Student: The target is receptor-like protein 35 isoform X1 from Coffea arabica, possibly a single domain of it, and the binder is a 92-residue minibinder.

Target sequence: MQNVSISDAIPSWFGLHFNYLKALDICRNNLEGSLKSFATAVADVDKEAIKIESLYLGHNRFIGSIPEDLCRLKTLMVLDLSNNHLSGSIPLCLGNLRHLVALSLSDNNLCGQIPSSLGNLEELGTLHLSGNKFDGKLPSSMQNLIRLQTLDLGEN

Starting design: SPLDGYDKDGVYISLYYGDISIYAYMPANEDDDGYLSDEELRDFAEDLLEDNDYDVYSTSVEDEDGYRIYTYDFETPDGKERTLELSVPLEQ

This is the structural model for those sequences.
């Protein structure tokens, strides 16, 4: 069984057309390695041309931190990074993705405090944070998320 | 697939390598947002494979479930076998 990084699975020329994509699904491929180069490539398009609404990267073996370049994808409505080996803290800048409806970070090795900036995500209906190493209390800003229907915080 | 909920008027892209499956969706030439037309998308796939010196050893075209499905089986210069599939809606 071959160890495959995301850069090996997605040819570099595929990224030249990320500005045309509304959705990308890479789930359940046992991919490993860091997401840093991939996030840079996806975010490195003309921001007026960014159309991506859904990014599914769950159920892989990705390591390292959540790359801040994902925060440049202002059109995102769904971000699934669940069931990986991601570490570090949740970037404050994820609160800039004002169109997010669903954010899943469950079942990783994420740590630190849940950032108060997630309270900026006024459209958020689903937030999965279970199965991580978060500490501290939920920020009071989470009370601002009036559309939140599903909040999963178990096993932290 | 989480992509099943997207518009029927767009193009589904599948890239296969071994046990790896990658799926993407793009709108067709709806709304004139600078998206590629169906013809341009077909030409894009053929030109891309040729420009990268991929060795295309099988092609097929099949109509199924309201889509025209273009399938390209190719080998990369470093010997990796891959499949590119474009599912282009027949009704615009």
């Amino acid at each position: 069984m071959q160890n495959v990084s995301i850069s090996d699975a997605i040819p570099s020329w595929f990224g030249l057309h990320f500005n045309y994509l509304k959705a990308l699904d890479i789930c359940r491929n046992n991919l490993e390695g860091s997401l840093k180069s991939f996030a840079t490539a996806v975010a490195d398009v003309d921001k007026e041309a960014i159309k991506i609404e859904s990014l599914y990267l769950g159920h892989n073996r990705f390591i390292g931190s959540i790359p801040e370049d994902l925060c440049r994808l202002k059109t995102l409505m769904v971000l699934d990074l669940s069931n990986n080996h991601l570490s570090g803290s949740i970037p404050l800048c994820l609160g800039n993705l004002r169109h997010l409806v669903a954010l899943s970070l469950s079942d990783n090795n994420l740590c630190g405090q849940i950032p108060s900036s997630l309270g900026n995500l006024e459209e958020l209906g689903t937030l999965h944070l279970s199965g991580n190493k978060f500490d501290g209390k939920l920020p009071s800003s989470m009370q601002n998320l009036i559309r939140l229907q599903t909040l999963d915080l178990g096993e932290n | 697939s989480p992509l099943d909920g997207y518009d029927k008027d767009g193009v589904y892209i599948s890239l296969y390598y071994g046990d790896i499956s990658i799926y993407a969706y793009m709108p067709a030439n709806e709304d004139d947002d600078g998206y590629l037309s169906d013809e341009e998308l077909r030409d894009f796939a053929e030109d891309l494979l040729e420009d990268n010196d991929y060795d295309v050893y099988s092609t097929s075209v099949e109509d199924e479930d309201g889509y025209r499905i273009y399938t390209y089986d190719f080998e990369t210069p470093d010997g990796k076998e891959r499949t590119l599939e474009l599912s282009v809606p027949l009704e615009q």

How does this design sit on the target?

Tutor: Every interface here is a computed model, and every effect on binding is predicted, not measured. The binder's second strand runs along the target, its Tyr23 and Tyr25 forming backbone hydrogen bonds with target Lys22, Ala23 and Asp25. Binder Ile20 and Ile22 settle into a largely nonpolar patch around target Ala9, while the first helix lies against target Trp13 and His17. This design is our initial reference.

Student: What happens with glycine in place of binder Ser21?

Tutor: The variant scores level with the reference. This second-strand residue hydrogen-bonds to target Asn29 through its backbone, and glycine does the same, so the serine side chain seems dispensable. A tie leaves the reference unchanged.

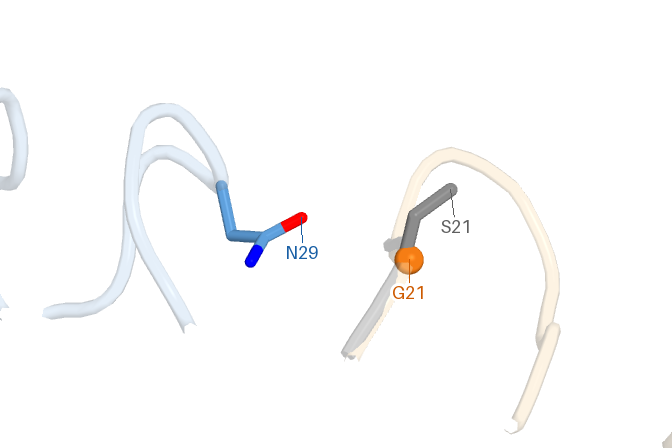
Glycine in place of binder Ser21 beside target Asn29, with the old side chain gray, the new orange and target residues blue. Throughout, dashed lines are the polar contacts of just the one model drawn; the description keeps to bonds found in a majority of the models.

Student: And leucine in place of its neighbor, Ile20?

Tutor: That is computed to be unfavorable. Isoleucine touches target Val4, Ala9, Asn29 and Leu31. Leucine misses Val4, and binder Arg82 loses its hydrogen bond to the backbone of target Asp8. Both side chains are similarly hydrophobic, so shape may be what matters.

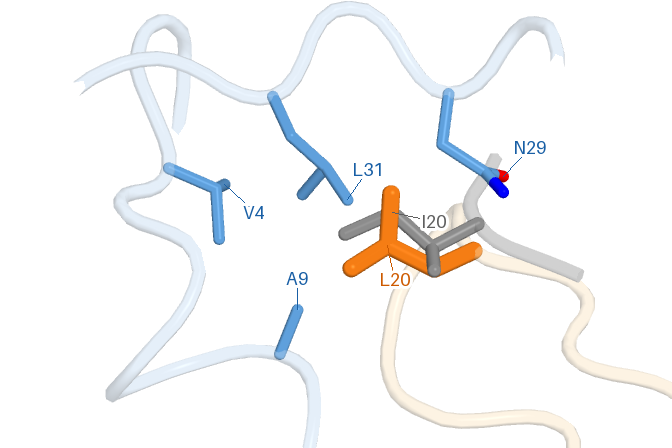
Leucine in place of binder Ile20, with target Val4, Ala9, Asn29 and Leu31.

Student: What about tyrosine in place of Phe44 and isoleucine in place of Leu48, in the binder's first helix?

Tutor: The pair comes out ahead in the prediction and becomes the reference. Leu48 met only target Trp13, whereas Ile48 also reaches His17 and Phe18. Tyr44 does not keep phenylalanine's steady contact with target His17, and binder Ile22 gains target Phe14. Fuller coverage of this aromatic patch plausibly helps, but neither mutation can be credited alone.

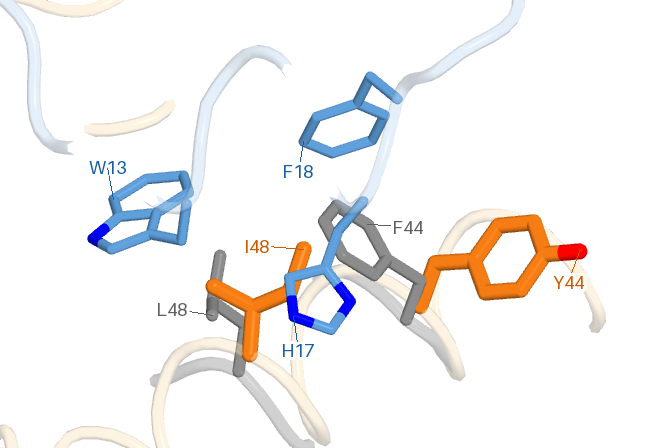
Tyrosine in place of binder Phe44 and isoleucine in place of Leu48, with target Trp13, His17 and Phe18.

Student: How does alanine in place of binder Ile20 fare?

Tutor: It scores below the new reference. Alanine retains only target Asn29, giving up Val4, Ala9 and Leu31. A methyl group is probably too small here, even though binder Met26 picks up target Phe18 and binder Leu84 picks up target Trp13.

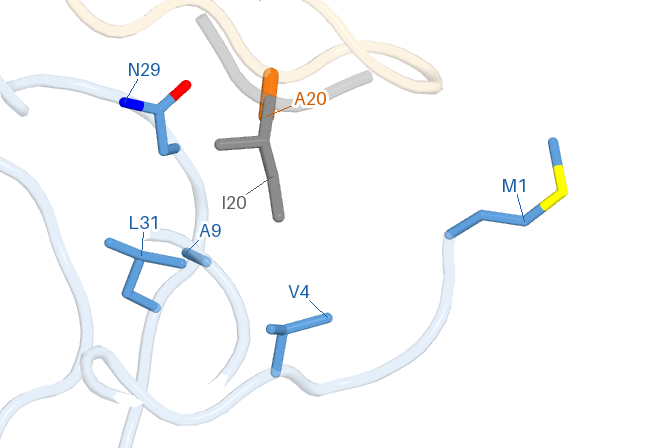
Alanine in place of binder Ile20, with target Val4, Ala9, Asn29 and Leu31.

Student: And valine in place of that same Ile20?

Tutor: The prediction is about even, so isoleucine stays. Valine holds target Asn29 and Leu31 but not Val4 or Ala9, while binder Arg82 gains target Pro11. Lost contacts alone therefore cannot explain this position. Valine and isoleucine both branch at the beta carbon, which suits strands and may be what leucine and alanine lack.

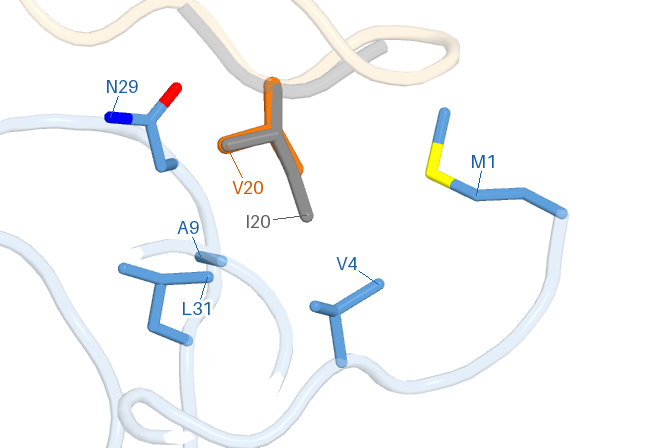
Valine in place of binder Ile20, with target Val4, Ala9, Asn29 and Leu31.

Student: What does tryptophan in place of Ile13 do in the binder's first strand?

Tutor: It is computed to be neutral. Either residue rests against target Phe14 and Phe18. Other contacts shuffle, with binder Ala24, for example, trading target Leu21 for Phe18, so the larger ring seems to rearrange the packing without improving it.

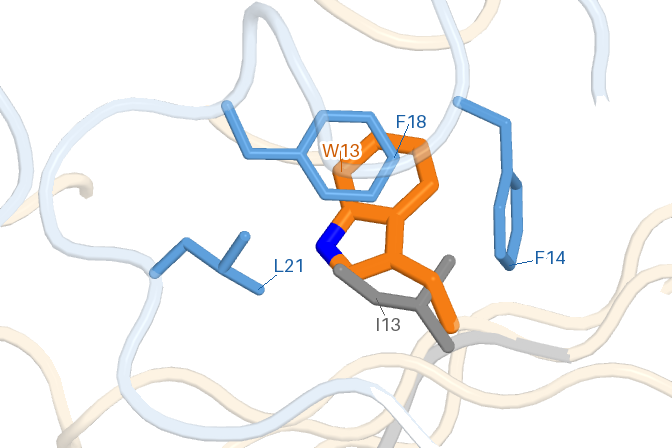
Tryptophan in place of binder Ile13, with target Phe14, Phe18 and Leu21.

Student: What about serine in place of binder Asp19?

Tutor: It ties with the reference. The loop aspartate lies against target Met1, while serine only grazes target Asn29. That Met1 contact apparently contributes little.

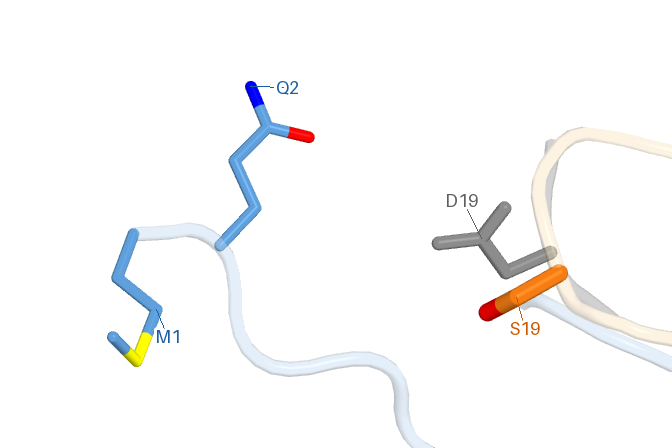
Serine in place of binder Asp19, with target Met1 and Gln2.

Student: And lysine in place of binder Leu90?

Tutor: The prediction hardly moves. Neither residue engages the target consistently from this loop, which may be why a charge is tolerated.

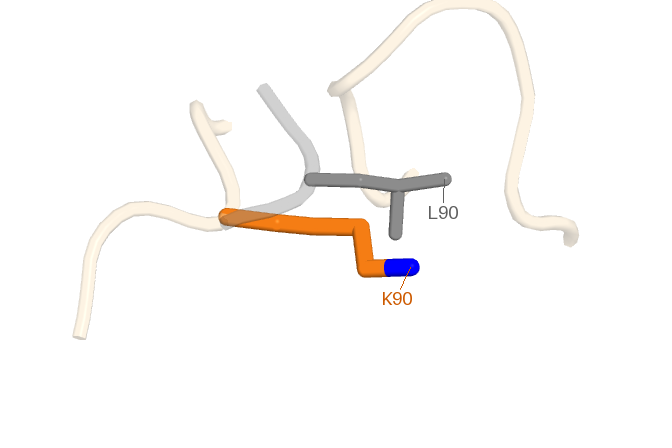
Lysine in place of binder Leu90, with no target residue near enough to draw.

Student: How about arginine in place of binder Leu86?

Tutor: This variant comes out behind in the prediction. Neither side chain makes a lasting target contact from this fifth-strand position. Elsewhere, binder Ile48 loses target His17, while binder Tyr35 and Leu36 gain target Ala49 and Tyr20, respectively. The contacts give no clear explanation, though the charge might disturb the binder's own packing.

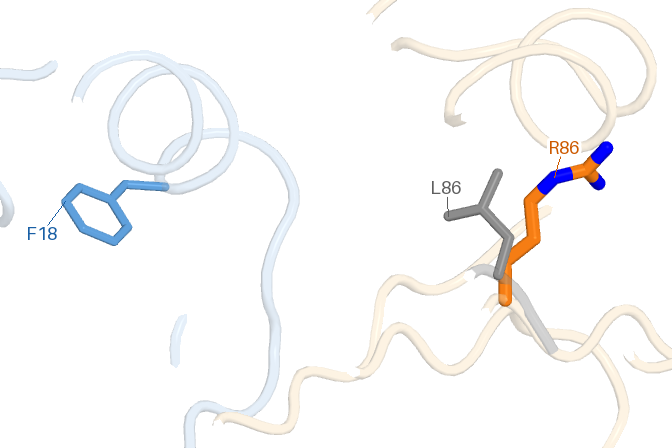
Arginine in place of binder Leu86, with target Phe18.

Student: What follows from alanine in place of binder Leu41?

Tutor: It scores about the same as the reference. This first-helix position has no persistent partner on the target before or after, and the model tolerates the lost bulk.

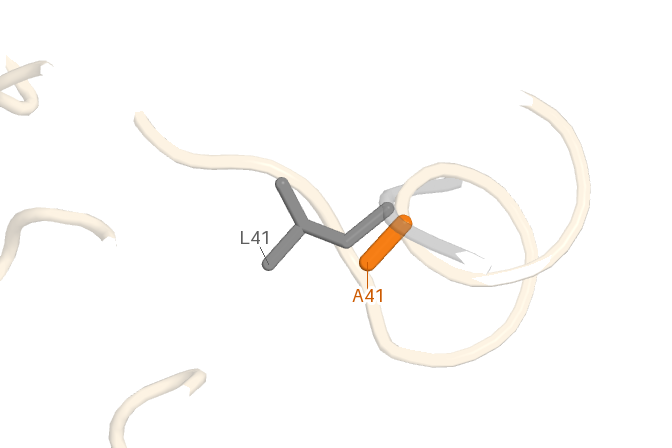
Alanine in place of binder Leu41, with no target residue within drawing range.

Student: Suppose the binder has threonine in place of Ser1 and valine in place of Ala24?

Tutor: That scores far below the reference. Thr1 loses serine's hydrogen bond to target Asp25, while Val24, on the second strand, keeps alanine's partners, target Phe14 and Leu21. Binder Ile22 also parts from target Ala9, and binder Arg82 from target Asp8. Valine may crowd a tight spot and shift the strand, but the two mutations' effects cannot be separated.

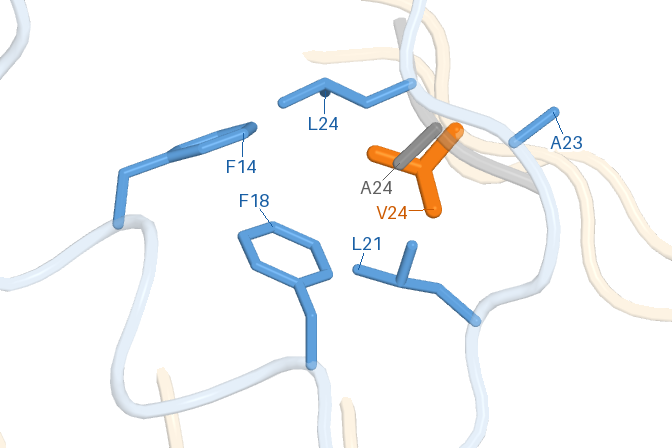
Valine in place of binder Ala24, with target Phe14, Phe18, Leu21, Ala23 and Leu24.

Student: And phenylalanine in place of binder Pro2?

Tutor: It comes out even. In the N-terminal loop, proline touches target Asp25 and Tyr56, whereas phenylalanine touches Ala23 and Asp25. Binder Leu3 loses target Asp25 and binder Leu15 gains target Trp13, so the exchanges may cancel.

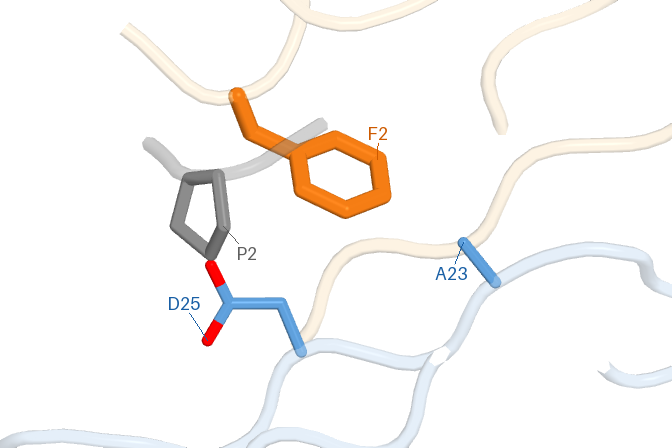
Phenylalanine in place of binder Pro2 near target Ala23 and Asp25, with the old binder overlaid on the new pose.

Student: What about histidine in place of binder Ser1 together with arginine in place of Pro2?

Tutor: Together they are computed to be neutral. Arg2 forms a salt bridge with target Asp25 but leaves Tyr56, and binder positions 1 and 23 lose their contacts with that aspartate. The charge pair may merely replace what is lost.

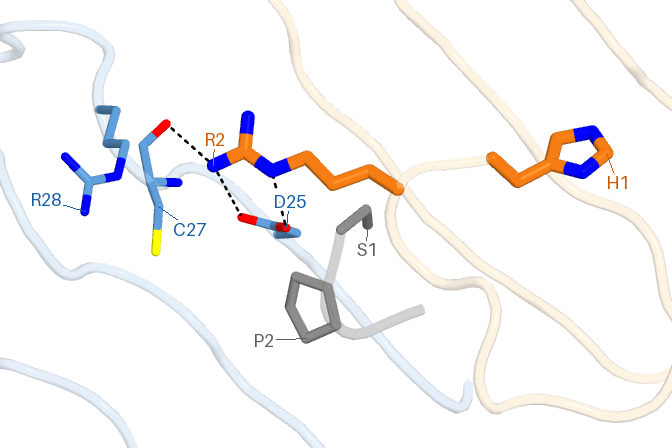
Histidine in place of binder Ser1 and arginine in place of Pro2 near target Asp25, Cys27 and Arg28, with the old binder overlaid on the new pose.

Student: How does tyrosine in place of binder Arg82 fare?

Tutor: It is computed to be favorable and joins the helix mutations in the reference. From the fifth strand, arginine hydrogen-bonded to the backbone of target Asp8. Tyrosine bonds to the backbones of both Asp8 and Ala9, and leans on Ala9 and Pro11. Binder Lys80 also bonds to target Asp8 and binder Tyr17 reaches target Met1, though binder Ile22 loses target Ala9. A ring with a polar tip seems well matched to nonpolar side chains beside exposed backbone.

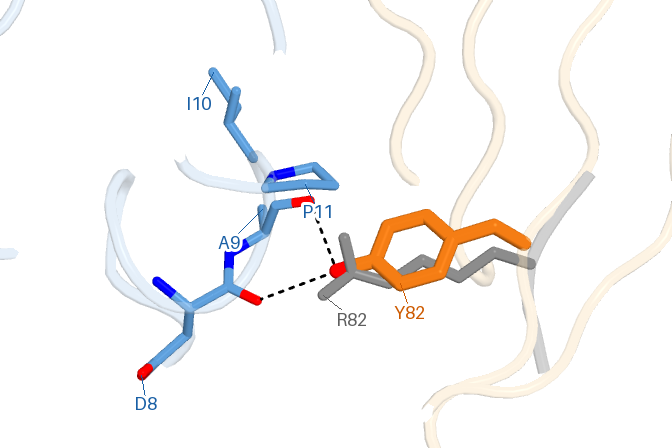
Tyrosine in place of binder Arg82, with target Asp8, Ala9, Ile10 and Pro11.

Student: And glutamate in place of binder Pro27?

Tutor: It scores on a par with the updated reference, so proline stays. This loop residue still touches target Lys22, adding a salt bridge to it and a backbone hydrogen bond with target Tyr20, while binder Ile48 loses target His17. The cost of shedding water and proline's rigidity may offset the new bonds.

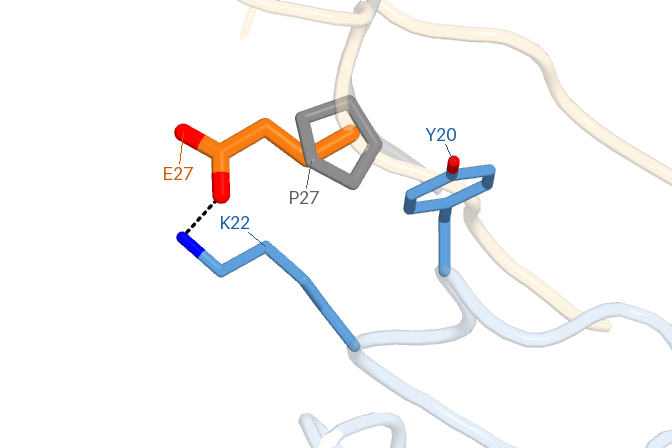
Glutamate in place of binder Pro27, with target Tyr20 and Lys22.

Student: What about valine in place of binder Ile20 with glutamate in place of Tyr54?

Tutor: The combination comes out behind in the prediction. Val20 keeps isoleucine's partners, and Glu54, in a loop, still touches and hydrogen-bonds to target Trp13. Despite some new packing elsewhere, binder Lys80 and Tyr82 lose their bonds to target Asp8 and Ala9, respectively. Valine alone was neutral, which casts suspicion on glutamate, although that comparison used an earlier reference.

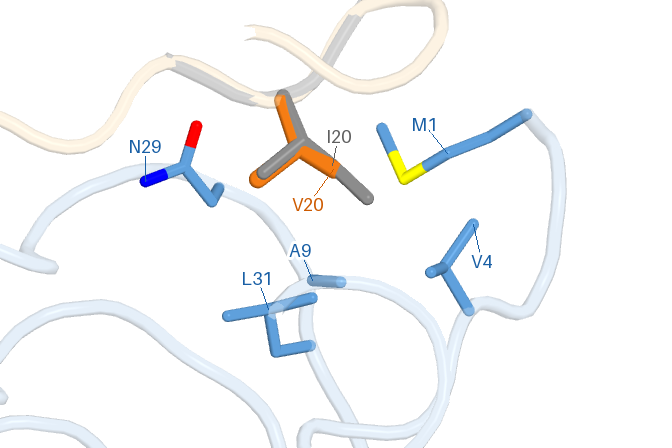
Valine in place of binder Ile20, with target Met1, Val4, Ala9, Asn29 and Leu31.

Student: Which design is best overall?

Tutor: The one carrying tyrosine in place of Phe44, isoleucine in place of Leu48 and tyrosine in place of Arg82. It scores far above the start, with a confidently predicted interface. In this model, binder Tyr44 does touch target His17 and bonds to its backbone, and binder Leu86 meets target Phe18.

Final design: SPLDGYDKDGVYISLYYGDISIYAYMPANEDDDGYLSDEELRDYAEDILEDNDYDVYSTSVEDEDGYRIYTYDFETPDGKEYTLELSVPLEQ

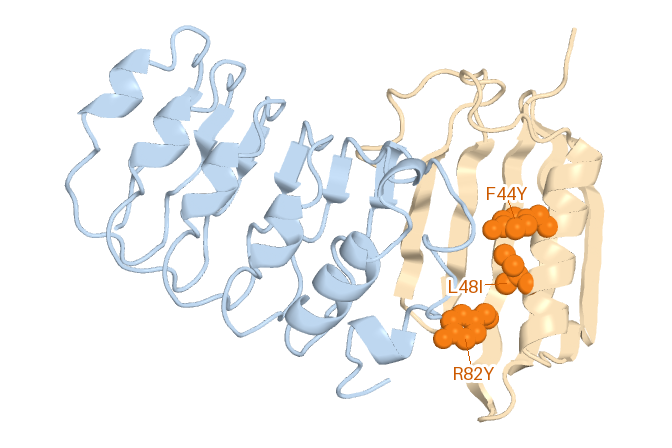
The whole final complex, with the target pale blue, the binder pale orange and side chains that differ from the start as orange spheres.

Student: So what does this target want from a binder?

Tutor: The predictions favor a strand whose residues 23 and 25 pair with the target's backbone, with a beta-branched hydrophobic residue at binder position 20. They favor binder Tyr44 and Ile48 together against target Trp13 and His17, and a hydrogen-bonding aromatic at binder position 82 beside target Asp8 to Pro11.

They disfavor leucine or alanine at binder position 20 and arginine at 86. Keeping binder Ala24 small and Tyr54 aromatic looks prudent, though that evidence comes from paired mutations. Added salt bridges to target Lys22 or Asp25 bring no net predicted gain in these variants.